Our target was the UPF0122 protein SAMN02746064_00083 from Eubacteriaceae, or possibly one domain of it: MDKFFEIPILYDYYGDFLTDKQKQAIYFYYNLNYSLAEIGEKMGITRQGVRDTLVRSEEALYNFEEKLKLVEKFNRINKVISDSITGLKKAQDHISDRIAVDEIKKVQAELEGLLEEN

Our starting binder was a nanobody of 126 residues: EVQLLESGGGLVQAGDSLRLSCAASGRTSIIKIYGWFRQAPGKEREFVAAIRRKGGNTYYADSVKGRFTISRDNAKNTVYLQMNSLKPEDTAIYYCAAAYIYAGSSLVSPSGYNYWGQGTQVTVSS

Here is the predicted structure of the unmutated complex.
């Protein structure tokens, strides 16, 4: 169950470090929801070969995150940015200075741009 | 700023189909995940389905697997819920939701989502 939610996220960050065969297997299984048999037909290998490729690919993705922690770091960063945007919006409700509100809105736009990048 | 607007709710008979739409507007490029939740009278809001914006990966509550299909059209910034073989138990207010962080298994929880629509009523009579 946890792999079902986690592997697509790890693939977004680390998929390019996988071999072409590994990338194909992960994409077919998790993104396109093909069965092992269907993937085997598309890749020209057995169902067991697909299963073996998926297991190795999943292990590689988890190992990348264990060492690099990019998903953890960007989730933490995004949460802080999200909370900051919320806080700035609440602060605007208590400020009547139009110049100050405009500066806060500029900072909000920059923070929203960072969320887009992550 | 992201705004979500649901449509397509209504009154239908058991066994019927219904398609819900949710139009996203504003800075929609920050959205990572769209979700559908529902809330029946006297119950807590519960997860129905989710779809990742970029990867297109889908997730379903066990109670709707095989009957409901979530999809999205990124060019229109719209997410859909095709509901087939509707049952009286599916009667609820259906809410569209969106998140700009990846929450892992929290995507099945309301706390994993940052933006919410107003809801659309679906009533399934026997």

The site was mostly helical. It brought together the target's hydrophobic F5 and I9, its polar N75, N78 and S82, and its acidic D12, E112 and E116. The nanobody's CDR1 lay near the target's C-terminus, CDR2 near the N-terminal helix, and CDR3 reached from that helix across to S82. Numbering runs sequentially along each chain, with no antibody scheme. Every structure and binding outcome here came from computation, with nothing measured in the laboratory.

The first candidate made one swap in the nanobody, Y102V. This CDR3 tyrosine had rested against the target's I9 and Y13, with a hydrogen bond to D12 and another from its backbone to N75. The swap was predicted to diminish binding. Valine touched the target's F5 and I9 but made neither bond, and the binder's S105 and V108 came away from F5. A purely hydrophobic residue probably served this partly polar spot poorly.

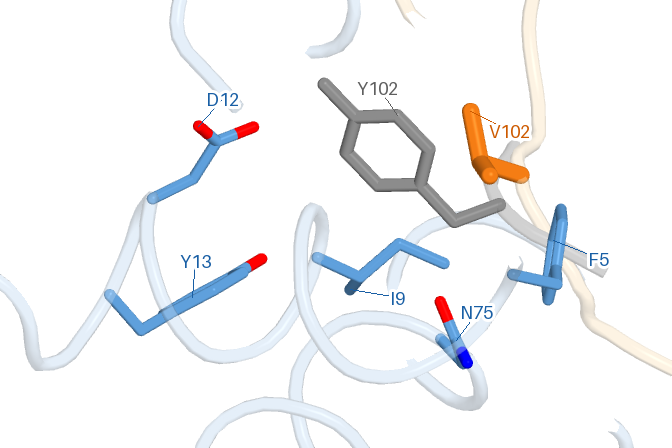
Y102V beside the target's F5, I9, D12, Y13 and N75, with the old side chain gray, the new one orange and target residues blue. Throughout, dashed lines are the polar contacts of just the one model drawn; the text counts only contacts that most of the models share.

Next came K32Y+G55R. In CDR1, K32 had only grazed the target's L115, E116 and N118, while in CDR2 the backbone of G55 had hydrogen-bonded to the target's N31. The pair was predicted to destabilize the complex severely. No reliable binding arrangement emerged, so there were no new contacts to read. Glycine permits backbone shapes that arginine resists, but either swap could have been responsible.

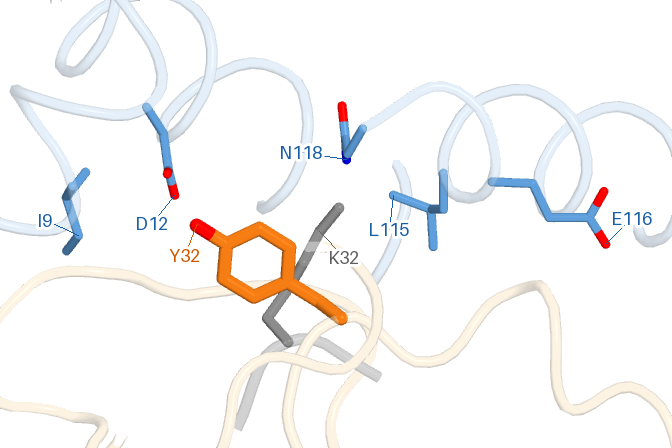
K32Y with the target's I9, D12, L115, E116 and N118.

Another candidate combined R27K+R52A+G56S. In CDR1, R27 had formed salt bridges with the target's E112 and E116. In CDR2, R52 had lain against the target's P8 and paired with D12, while G56 had no lasting contact. Affinity was expected to fall sharply. The nanobody could not be placed with confidence. Alanine cannot form a salt bridge, which made R52A a plausible but unproven cause.

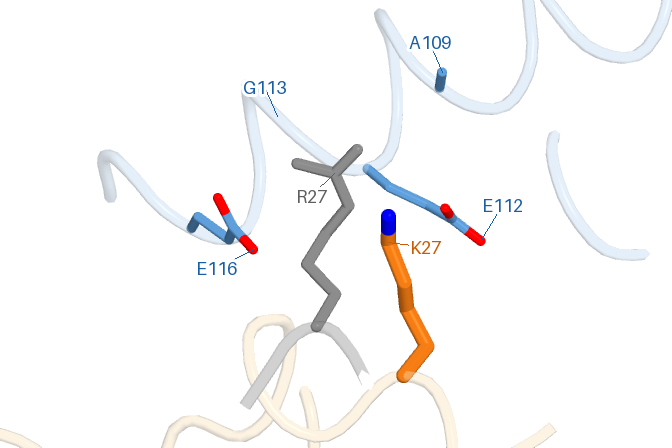
R27K near the target's A109, E112, G113 and E116.

R27K+Y59F+G104S again changed the arginine that bridged the target's E112 and E116. It also changed CDR2's Y59, which lay on the target's F4 and F5, and CDR3's G104, which brushed F5 and I9. Predicted binding was essentially unchanged, and the starting design remained the running best. Lysine kept the bridge to E116, phenylalanine kept both aromatic contacts, and serine added a hydrogen bond to the target's E6. On F5, the binder's I33 gained contact as S105 and V108 lost it. Gains and losses may have balanced, and R27K now looked an unlikely sole cause of the previous collapse.

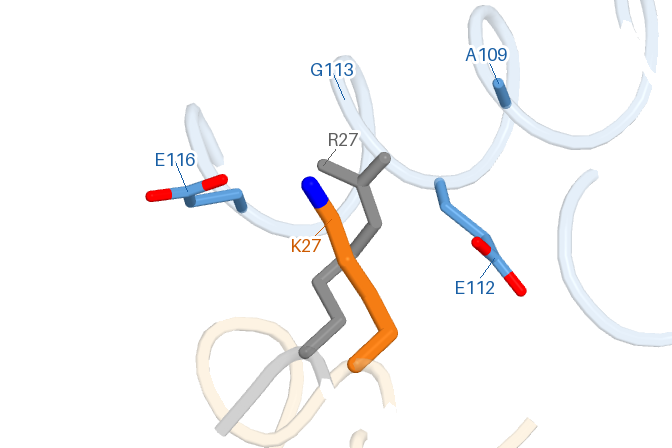
R27K alongside the target's E112 and E116.

We then saw K32R+G55A+N57R. K32 had skimmed the target's C-terminus, and G55 had bonded to its N31. CDR2's N57 had touched the target's P8 and hydrogen-bonded to N31 and the backbone of Y30. The modelled interface deteriorated drastically. With no dependable structure to inspect, one could only suspect that this stretch of CDR2 had little room for larger side chains.

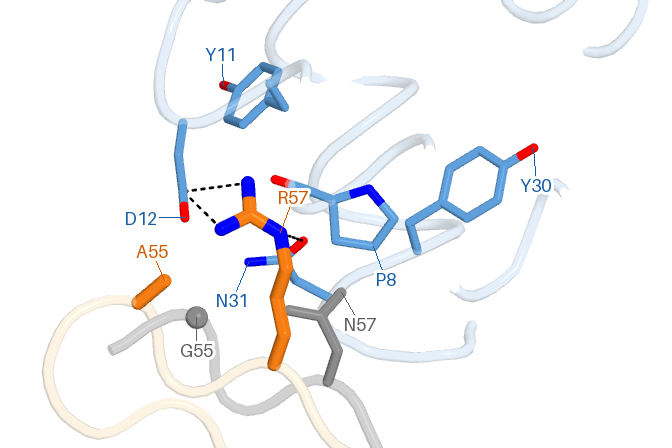
N57R and G55A with the target's P8, Y11, D12, Y30 and N31.

N57K+Y100F replaced that same asparagine, partner to the target's P8, Y30 and N31, along with a CDR3 tyrosine that touched and hydrogen-bonded to the target's S82. This candidate was predicted to bind far more weakly. Its position on the target was again uncertain. Both candidates with a long, positive side chain at 57 had now fared badly, although neither isolated that swap.

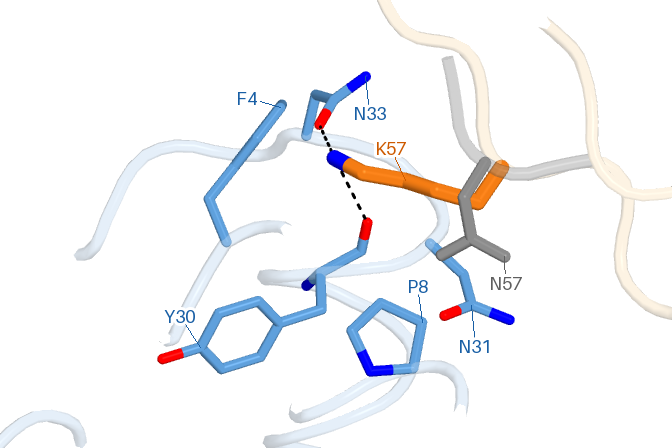
N57K among the target's F4, P8, Y30, N31 and N33.

Y102D+N114S returned to the tyrosine that met the target's I9, D12, Y13 and N75, and changed a CDR3 asparagine with no persistent contact. Together they were predicted to boost binding, and this became the running best. Aspartate kept the I9 contact and the backbone bond to N75 that valine had lost, while S114 stayed clear of the target. The binder's R52 gained contact with I9, and its K54 with D12. Aspartate sat close to the like-charged D12, but those two positive residues may have offset the repulsion. Neither swap could take the credit alone.

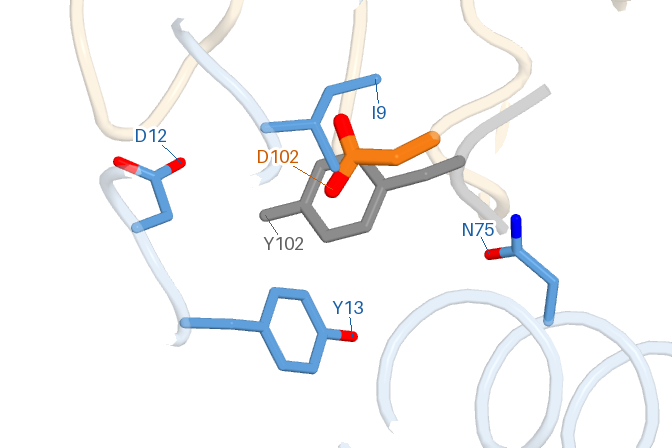
Y102D with the target's I9, D12, Y13 and N75.

On that new background came I30S+G104L. CDR1's I30 had nestled against the target's L115 and E116, and G104 had lightly touched F5 and I9. The combination was expected to reduce affinity greatly. Serine still reached both of isoleucine's partners, and leucine met the target's F5, E6 and I9. However, the binder's R52 left P8, G55 lost its bond to N31, and S105 left F5. Serine offers much less hydrophobic surface, which may have mattered, though the leucine could also have shifted the fit.

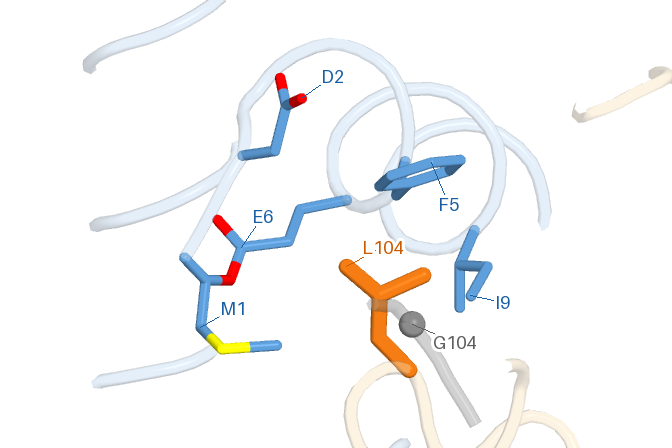
G104L near the target's M1, D2, F5, E6 and I9.

In R53W+G104L+Y115F, the glycine near the target's F5 and I9 changed together with CDR2's R53 and CDR3's Y115, neither of which held a steady contact. The trio was predicted to destabilize the complex. Leucine lay against the target's E6, I9 and V71, and both new aromatics remained off the interface. Once more R52 left the target's P8 and S105 left F5, so the added packing may have come at its neighbors' expense.

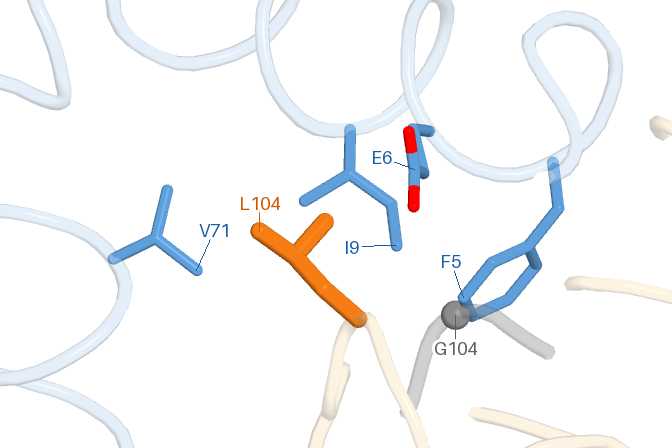
G104L with the target's F5, E6, I9 and V71.

R53W+Y100V+G104L repeated the swaps at the noncontacting R53 and the lightly touching G104. Its other position, Y100, had by now spread across the target's N78, K79 and S82, still bonding to S82. The modelled interface improved, and all three swaps entered the running best. Valine touched the target's N78 and L115 and made a backbone hydrogen bond to N78. Leucine again met E6, I9 and V71, and tryptophan had no steady partner. The binder's G55 and N57 lost their bonds to the target's N31, and S105 left F5. Comparison with the previous candidate suggested that a compact residue at 100 helped the loop settle, although the two also differed at 115.

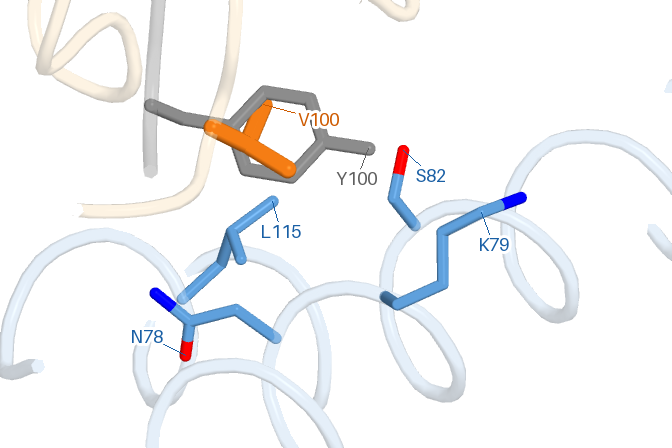
Y100V beside the target's N78, K79, S82 and L115.

D102Y+L107V restored the original tyrosine and shortened a CDR3 leucine that rested on the target's F5. D102 had been touching the target's I9 and hydrogen-bonding to Y13 and, through its backbone, N75. The resulting nanobody was predicted to bind more weakly. Tyrosine kept the I9 contact and the N75 bond, but only leaned against Y13, while valine touched the target's M1 and F5. The lost hydrogen bond was a possible reason, consistent with the earlier gain when aspartate arrived.

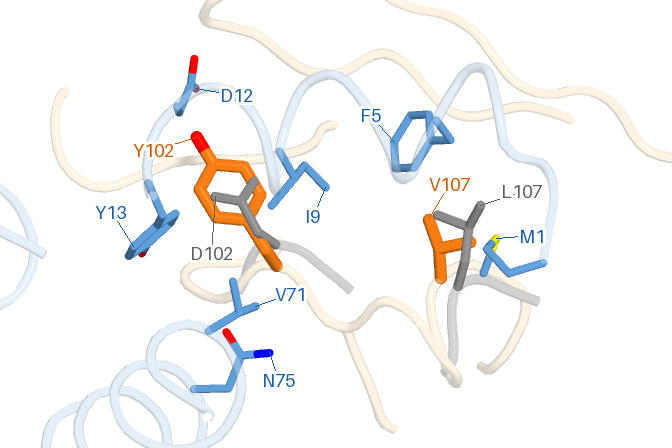
D102Y and L107V with the target's M1, F5, I9, D12, Y13, V71 and N75.

Y115F then appeared alone, removing the hydroxyl from a tyrosine that now just reached the target's S82. It was expected to enhance affinity, and it joined the running best. Phenylalanine was equally marginal at S82, so its own contacts did not explain the gain. Elsewhere, the binder's N57 settled against the target's F5 and hydrogen-bonded to its backbone, suggesting an indirect effect.

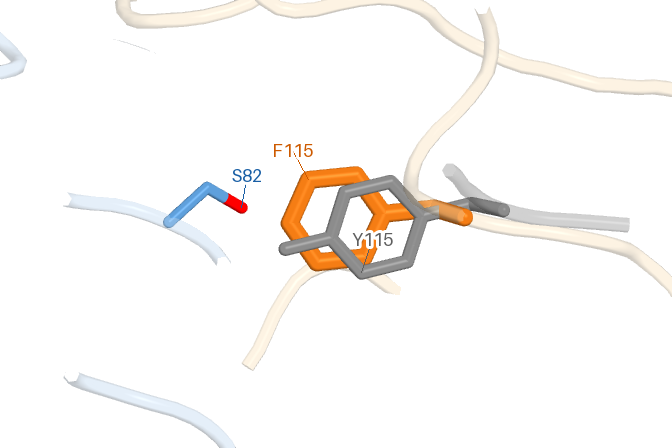
Y115F and the target's S82.

R52N changed the arginine that now lay along the target's F5 and I9 and formed a salt bridge with D12. This single swap was predicted to diminish binding steeply. Asparagine retained only F5, and the binder's N57 lost both its packing and its bond there. Arginine apparently supplied both length for packing and charge for D12, which also fitted the earlier collapse involving R52A.

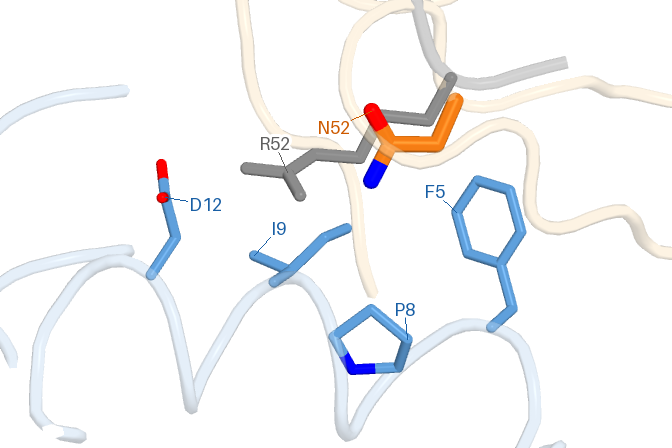
R52N with the target's F5, P8, I9 and D12.

Y59G+L104E altered a tyrosine that covered the target's D2 and F5 and a leucine set against its E6, I9 and V71. These swaps were predicted to destabilize the complex substantially. Glycine scarcely reached F5, and glutamate touched only the target's M1 and E6. The binder's N57 lost its bond to F5, and D102 its bond to Y13. Removing a ring and placing a negative charge beside the acidic E6 were both likely costs.

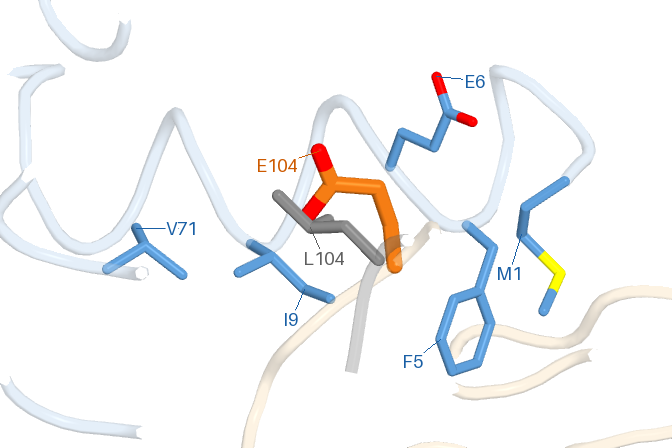
L104E near the target's M1, F5, E6, I9 and V71.

Y59W+L107K enlarged the ring that lay on the target's D2 and F5, and put a charge in place of the leucine on F5. Here the modelled interface deteriorated. Lysine kept F5 and gained a salt bridge with D2, but tryptophan touched only F5, and the binder's N57 lost its bond to that residue's backbone. The new charge pair seemingly could not make up for a disturbed fit around F5.

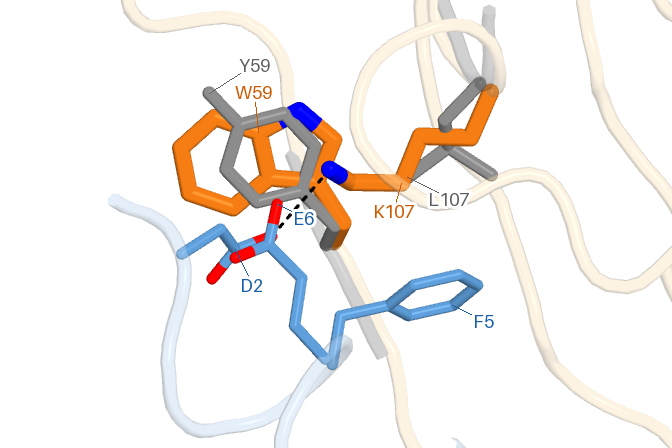
Y59W and L107K with the target's D2, F5 and E6.

The best design overall was therefore the one completed by Y115F. It carried R53W+Y100V+Y102D+G104L+N114S+Y115F, had a confidently modelled interface, and was predicted to bind far more tightly than the start.

Its sequence was: EVQLLESGGGLVQAGDSLRLSCAASGRTSIIKIYGWFRQAPGKEREFVAAIRWKGGNTYYADSVKGRFTISRDNAKNTVYLQMNSLKPEDTAIYYCAAAVIDALSSLVSPSGYSFWGQGTQVTVSS

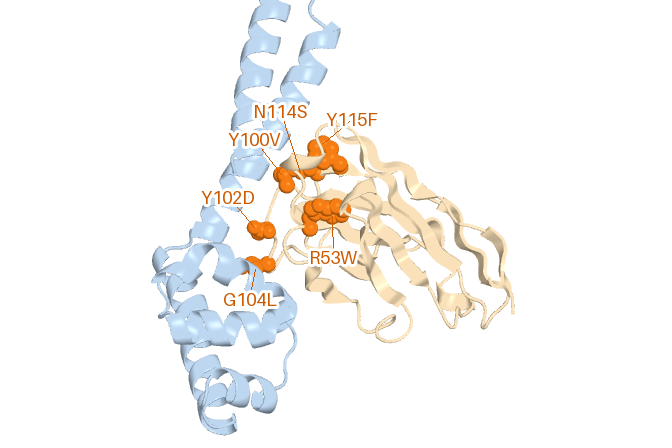
The whole final complex, with the target pale blue, the binder pale orange and side chains that differ from the start as orange spheres.

So what did this target want? The predictions favored close packing around its F5 and I9, supplied by the binder's I33, R52, N57, Y59, L104 and L107. Position 59 suited a six-membered aromatic ring, and leucine at 104 appeared useful only in the right combination. The target's acidic residues drew positive partners, with the binder's R52 and K54 at D12 and R27 at E112 and E116. R52 had the clearest individual support. The favored design also kept the hydrophobic I30 against the target's L115, and used a compact V100 and a short, polar D102, whose backbones bonded to the target's N78 and N75. Phenylalanine was preferred to tyrosine at binder position 115.

The predictions argued against shortening R52 or placing valine at 102. More tentatively, because these swaps came in groups, they discouraged replacing K32 or G55, shrinking I30, changing L107, and introducing long positive residues at 57, glycine or tryptophan at 59, or an acid at 104.